The target was the RsbT antagonist protein RsbS: MDRIPILRMGAILLVTIQVEMHDQTALQLQDDLASRIVDTGASGVLIDISALTMVDSFIGRMLIGISGISRLLDAQTVVVGIQPAVAITLVELGLSLDGVRTALNVERGMQILQAADKGRPIGR

The starting nanobody, numbered sequentially along its chain, was: EVQLVESGGGLVQPGRSLTLSCAASGFTSSDSFMGWYRQAPGKQRELVAAITDFSNIYADSVKGRFTISRDNAKNSIYLQMNSLRPEDTALYYCAAAMLGSVDTYWGQGTQVTVSS

All structures and binding outcomes described here were computed, and none was measured.

The first mutant changed the binder's phenylalanine 33 to histidine in CDR1 and serine 101 to glycine in CDR3, and its predicted affinity was much lower. Phe33 had rested against the target's Gln30, Gly65, Gly68, Ile69 and Leu72, while the backbone of Ser101 hydrogen-bonded to target Arg71. The mutant could not be placed reliably. A more polar ring may have suited that largely nonpolar patch poorly, but the two changes were not separated. The starting design remained the reference, the best design so far and the parent of the next mutant.

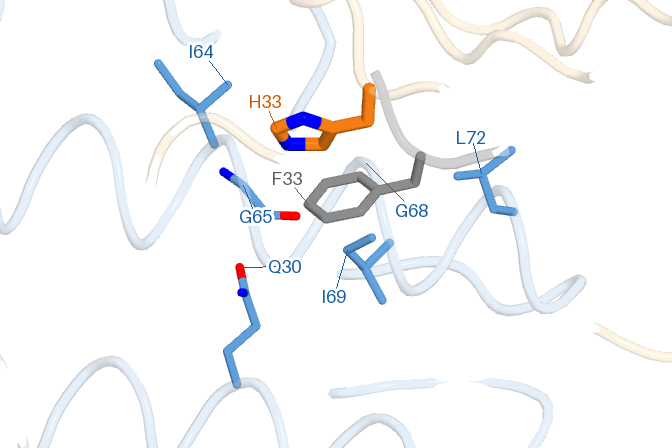
Phenylalanine 33 to histidine near target Gln30, Ile69 and Leu72, with the old side chain gray, the new one orange and target residues blue. Only one of the repeated predictions is pictured each time, with dashes for its possible hydrogen bonds; the discussion ignores those that don't recur across predictions.

Changing phenylalanine 33 to tyrosine, phenylalanine 54 to glutamate in CDR2 and aspartate 103 to glutamine in CDR3 was computed to be unfavorable. Tyr33 kept the old ring's contacts except target Gln30, and position 103 still only grazed target Arg71. Phe54 had lain against target Asp31, whereas Glu54 merely brushed target Leu27, possibly because the two acids repelled each other.

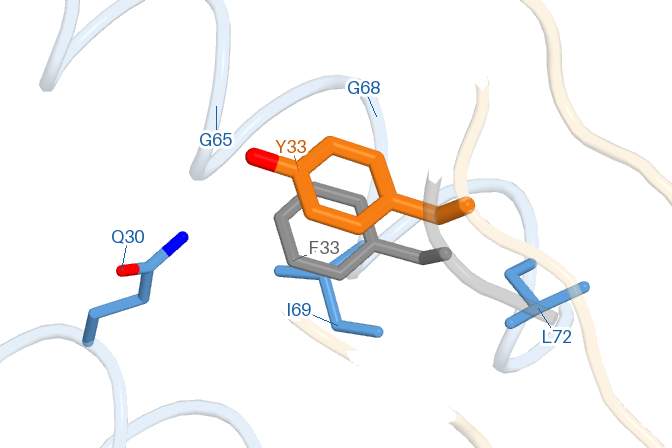
Phenylalanine 33 to tyrosine, with target Gln30, Gly65, Gly68, Ile69 and Leu72.

The next mutant combined aspartate 53 to alanine in CDR2 with alanine 97 to lysine and aspartate 103 to asparagine in CDR3, and was predicted to diminish binding. Neither aspartate had made much contact. Ala97 had touched target Leu72, and the longer lysine also reached Gly68 and Ile69. The binder shifted and gained CDR2 contacts, but its Phe33 lost target Gln30, Gly65 and Gly68, suggesting that lysine competed for the ring's space.

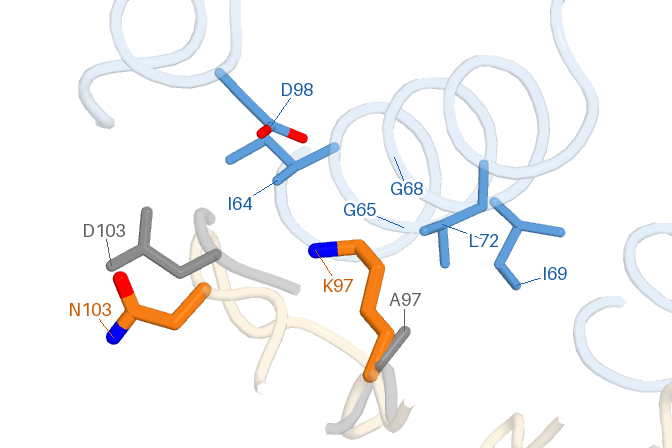
Alanine 97 to lysine and aspartate 103 to asparagine near target Gly68, Ile69 and Leu72, with the old binder overlaid on the new pose.

Together, phenylalanine 33 to tryptophan and isoleucine 57 to phenylalanine in CDR2 were predicted to destabilize the complex greatly. Ile57 had fitted against the target's Ala34 and Val38. Both changes added bulk facing helical surfaces, so crowding was plausible, although there was no dependable model of the complex to show it.

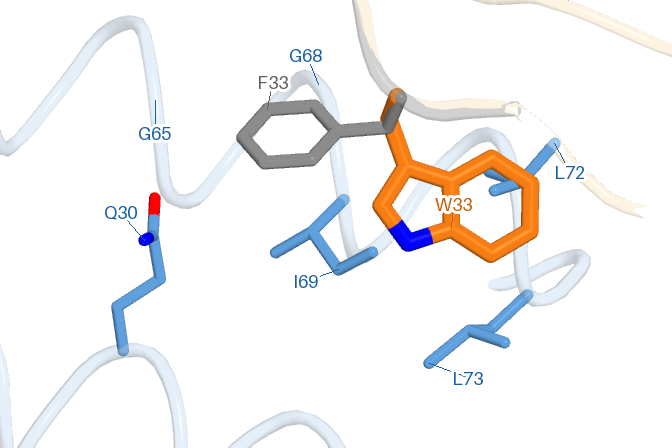
Phenylalanine 33 to tryptophan, overlaid on the reference pose beside target Gln30, Ile69 and Leu72.

With leucine 99 to isoleucine alone in CDR3, predicted affinity was lower. Leu99 had packed against target Ile64, which the new side chain hardly reached. The two residues are equal in size, but isoleucine branches nearer the backbone, so shape probably made the difference.

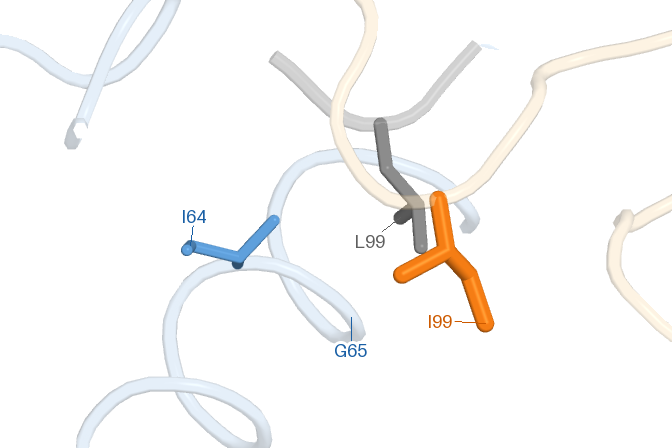
Leucine 99 to isoleucine beside target Ile64 and Gly65.

Pairing methionine 34 to isoleucine in CDR1 with valine 102 to asparagine in CDR3 was computed to be unfavorable. Position 34 stayed at the margin of the interface. Asn102 kept valine's contact with target Gly99 and added a hydrogen bond to target Arg71, but the backbone of binder Met98 lost its bond to that arginine. The exchange may have left little to repay the cost of removing water from an amide.

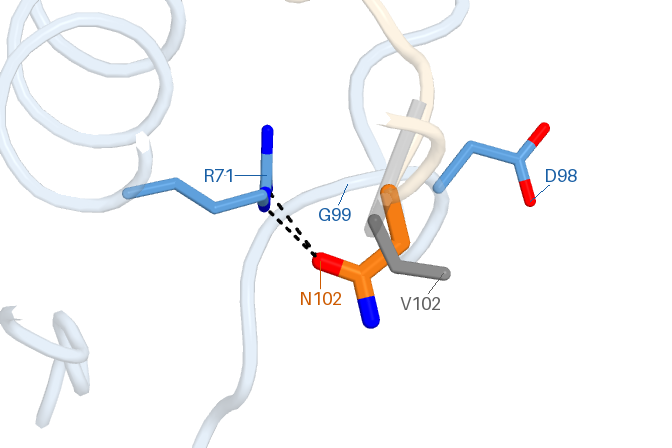
Valine 102 to asparagine among target Arg71, Asp98 and Gly99.

A mutant carrying phenylalanine 33 to tyrosine and valine 102 to threonine was predicted to boost binding. Tyr33 covered the target's Gly65, Gly68, Ile69 and Leu72 but not Gln30. Thr102 traded valine's packing against target Gly99 for light contact with Arg71, Asp98 and Gly99, a polar edge that might suit a hydroxyl. The contacts did not clearly explain the gain, and neither change was tested alone. Both were carried forward in the new reference.

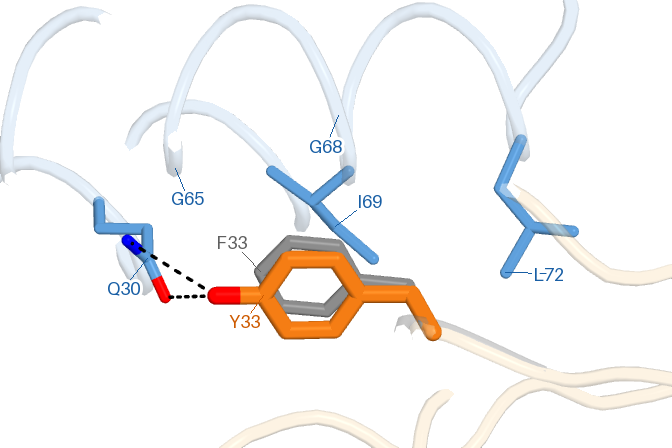
Phenylalanine 33 to tyrosine facing target Gly65, Gly68, Ile69 and Leu72.

On its own, tyrosine 33 to histidine made predicted affinity much lower. No trustworthy placement of the binder emerged. Glycines leave a helix's backbone exposed, and in this setting the larger tyrosine ring probably covered the flat surface at target Gly65 and Gly68 better.

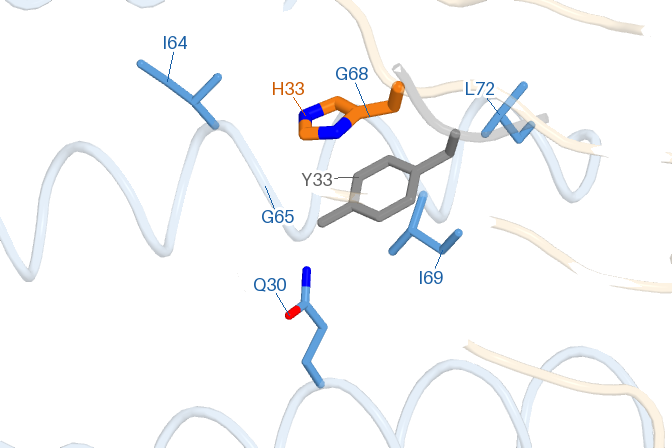
Tyrosine 33 to histidine near target Gly65, Gly68, Ile69 and Leu72.

When tyrosine 33 to histidine was joined by glycine 100 to valine in CDR3, the pair was computed to be highly unfavorable. His33 hydrogen-bonded to target Gln30 but gave up Gly68 and Leu72, while Val100 reached target Arg61. The backbones of binder Met98 and Ser101 lost their bonds to target Arg71, although Thr102 gained one. The new contacts apparently could not replace the old.

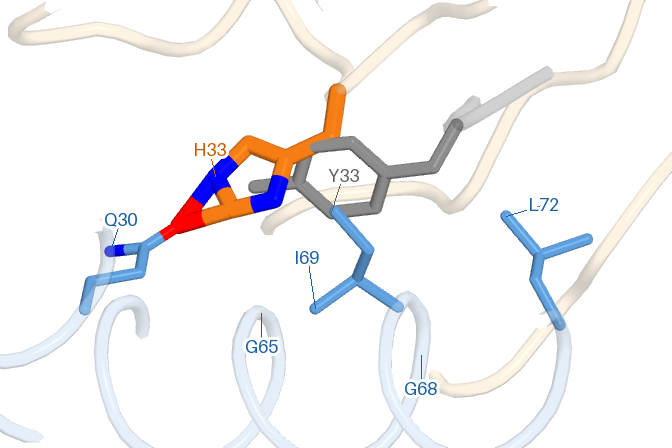
Tyrosine 33 to histidine, with target Gln30, Gly65 and Ile69.

Glycine 35 to serine, phenylalanine 54 to valine and alanine 95 to serine, one change in each CDR, were together predicted to diminish binding. Ser35 met target Leu72 more fully than glycine had, and position 95 still only skimmed it. Val54 kept target Leu27 but lost Asp31, and binder Ile57 lost target Val38. Reduced coverage by CDR2 may have been the cost.

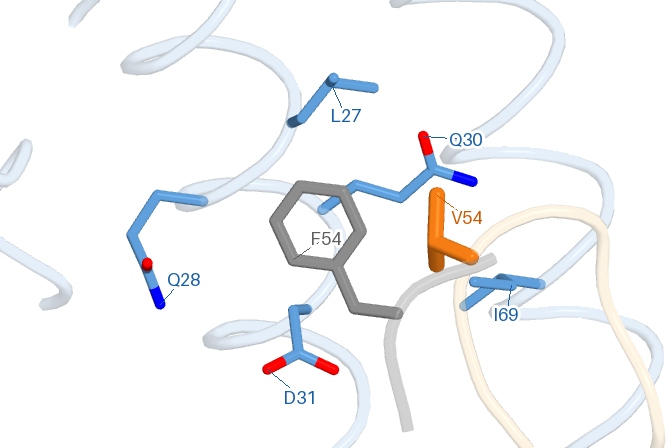
Phenylalanine 54 to valine beside target Leu27, Gln28 and Asp31.

The next mutant combined isoleucine 57 to leucine with aspartate 103 to glutamate and threonine 104 to valine in CDR3. Its predicted affinity was far lower. In the reference, Ile57 sat against target Ala34 and Val38, while the other two residues scarcely met target Arg71. The mutant's placement was uncertain, leaving the large effect of these conservative changes unexplained.

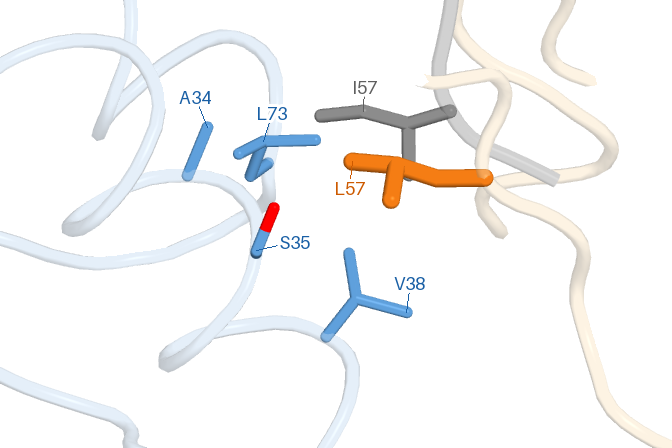
Isoleucine 57 to leucine near target Ala34, Ser35, Val38 and Leu73.

Changing tyrosine 33 to proline and glycine 35 to serine was predicted to destabilize the complex severely. Pro33 retained the target's Gly68, Ile69 and Leu72 but lost Gly65, and Ser35 again leaned on Leu72. Proline lacks a broad aromatic face and constrains the backbone, either of which could have mattered more than the modest loss of contact suggested.

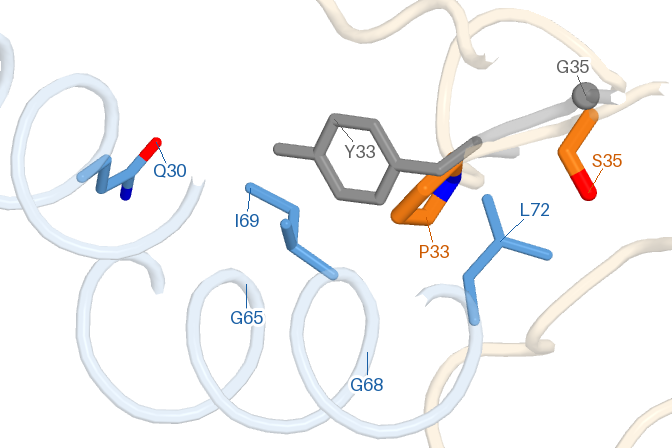
Tyrosine 33 to proline and glycine 35 to serine, with target Gly65, Gly68, Ile69 and Leu72.

The single change of threonine 104 to aspartate was computed to be strongly unfavorable. A glancing contact with target Arg71 became a salt bridge, while target Leu72 lost contact with binder Tyr33 and gained packing from framework Tyr37. Charged groups must shed water to pair, and this bridge may not have repaid that cost.

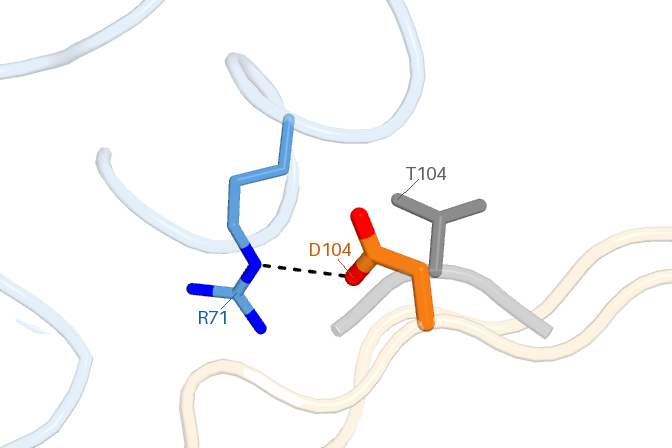
Threonine 104 to aspartate beside target Arg71.

With serine 55 to arginine in CDR2, predicted affinity was lower. Serine's hydrogen bond to target Asp31 gave way to packing and a salt bridge with the same residue. Despite the complementary charge, holding a long, flexible side chain in place probably cost more than using a short hydroxyl.

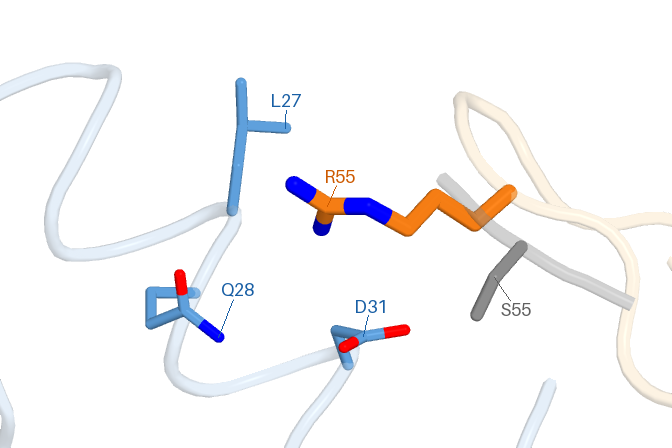
Serine 55 to arginine near target Leu27, Gln28 and Asp31.

Changing phenylalanine 54 to lysine was predicted to diminish binding sharply. The ring had covered the target's Leu27 and Asp31, and the mutant had no well-defined bound position. As the only change, it suggested that this site needed a broad nonpolar surface more than a positive charge near the aspartate.

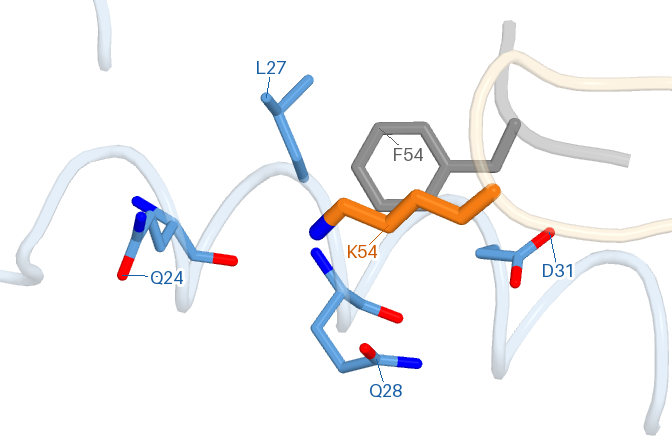
Phenylalanine 54 to lysine, with target Gln24, Leu27, Gln28 and Asp31.

Glycine 100 to tyrosine was predicted to stabilize the complex. Glycine had only brushed the target's Ile64 and Asp98, whereas tyrosine settled against Ile64. The added hydrophobic contact presumably outweighed binder Tyr33's loss of target Leu72. This mutant became the reference, carrying Tyr33, Tyr100 and Thr102.

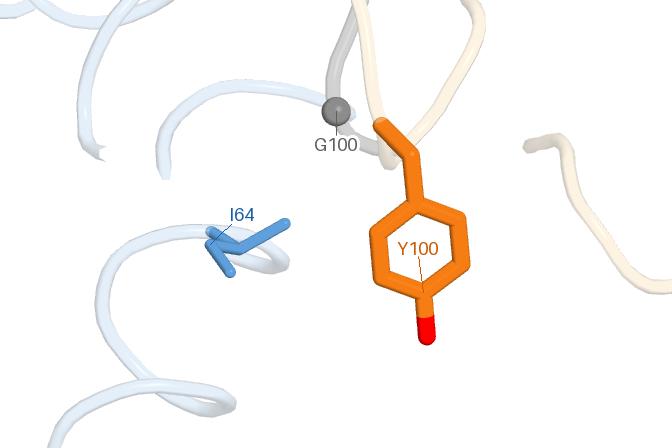
Glycine 100 to tyrosine beside target Ile64.

A mutant with phenylalanine 54 to glycine, plus methionine 98 to arginine and leucine 99 to asparagine in CDR3, was computed to be very unfavorable. The original residues had contacted target Asp31, Arg71 and Ile64, respectively, with Met98 bonding through its backbone. No reliable arrangement was found for the mutant. Lost hydrophobic packing was a likely cause, though no single change could be blamed.

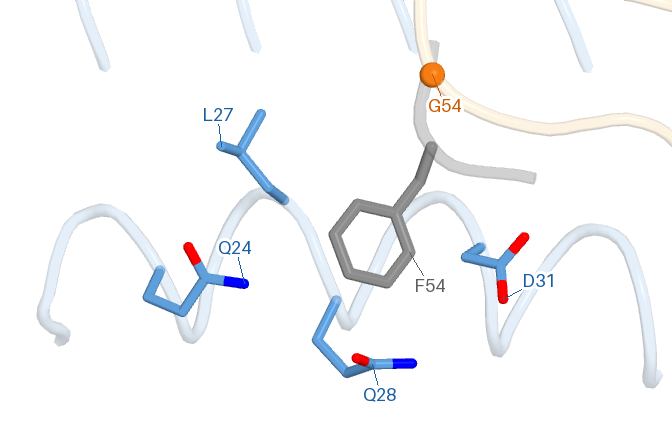
Phenylalanine 54 to glycine, overlaid on the reference pose near target Leu27, Gln28 and Asp31.

For tyrosine 33 to histidine combined with aspartate 53 to asparagine and isoleucine 57 to leucine, predicted affinity was higher. The binder shifted on the target. Asp53 had barely reached target Gln30, but Asn53 hydrogen-bonded to Gln30, Asp31 and the backbone of Leu27. His33 left the target's glycines, kept Gln30 and Ile69, and bonded to Asp31, as did binder Thr52 and the backbone of Phe54. Leu57 kept target Ala34 and added Ser35.

This network apparently outweighed the lost bonds from binder Ser55 to target Asp31 and from binder Met98 to target Arg71. Removing the negative charge at position 53 may have let CDR2 settle around Asp31, giving histidine a role it had lacked earlier. None of the changes could be credited alone, and all three entered the reference.

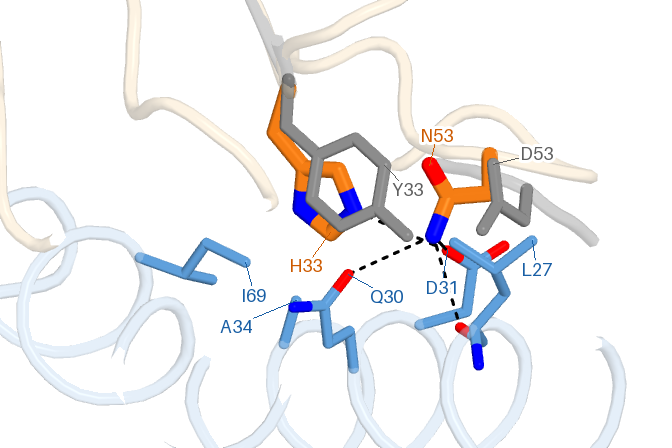
Tyrosine 33 to histidine and aspartate 53 to asparagine near target Leu27, Gln30 and Asp31, with the old binder overlaid on the new pose.

Threonine 52 to valine and serine 55 to lysine in CDR2, together with threonine 104 to valine, were predicted to destabilize the complex greatly. Val52 lacked the hydroxyl for bonding to target Asp31 and lay against Ala34 and Ile69 instead. Lys55 bonded to target Ser35, and position 104 moved from target Gly68 and Leu72 to Arg71. Despite a new salt bridge from framework Arg45 to target Asp74, the polar network seemed to fray: binder His33 lost target Gln30 and Asp31, and Asn53 lost its bond to target Leu27.

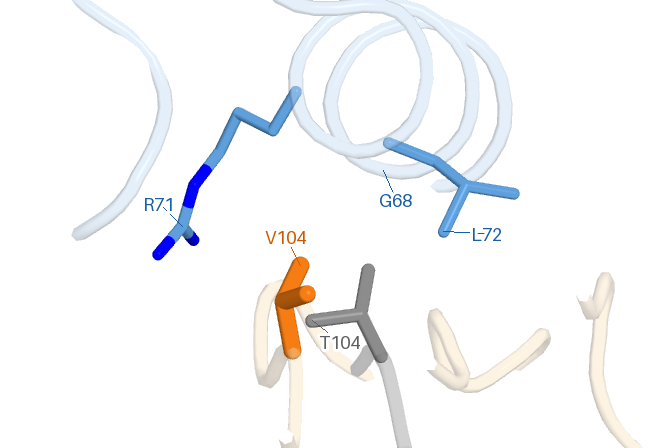
Threonine 104 to valine among target Gly68, Arg71 and Leu72.

The best design overall carried phenylalanine 33 to histidine, aspartate 53 to asparagine, isoleucine 57 to leucine, glycine 100 to tyrosine and valine 102 to threonine. Its predicted affinity was much higher than that of the starting nanobody, and its interface was modelled with confidence.

Its sequence was: EVQLVESGGGLVQPGRSLTLSCAASGFTSSDSHMGWYRQAPGKQRELVAAITNFSNLYADSVKGRFTISRDNAKNSIYLQMNSLRPEDTALYYCAAAMLYSTDTYWGQGTQVTVSS

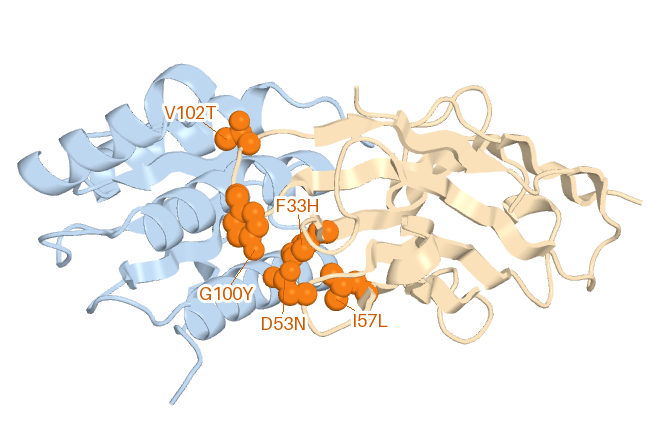
The whole final complex, with the target pale blue, the binder pale orange and side chains that differ from the start shown as orange spheres.

Overall, the predictions favored compact, neutral hydrogen-bonding groups around the target's Gln30 and Asp31, supplied by binder His33, Thr52 and Asn53, with the aromatic Phe54 alongside. Histidine at 33 was favored only in company with Asn53 and Leu57. Otherwise that position preferred phenylalanine or tyrosine over the target's glycine patch.

Elsewhere the favored interface relied largely on nonpolar packing. Binder Tyr37, Ala95, Ala97, Thr104 and Trp106 surrounded target Leu72, and framework Leu47 covered target Val38 and Leu73. CDR3 did best with leucine at 99, a small polar threonine at 102 and tyrosine at 100, whose ring ended up against target Phe58, Arg61 and Met62.

The predictions argued against removing the ring at 54, against isoleucine at 99 and, less directly, against tryptophan or proline at 33. They also discouraged adding charges just to pair with target Asp31 or Arg71, since both salt bridges formed in the models and predicted affinity still fell.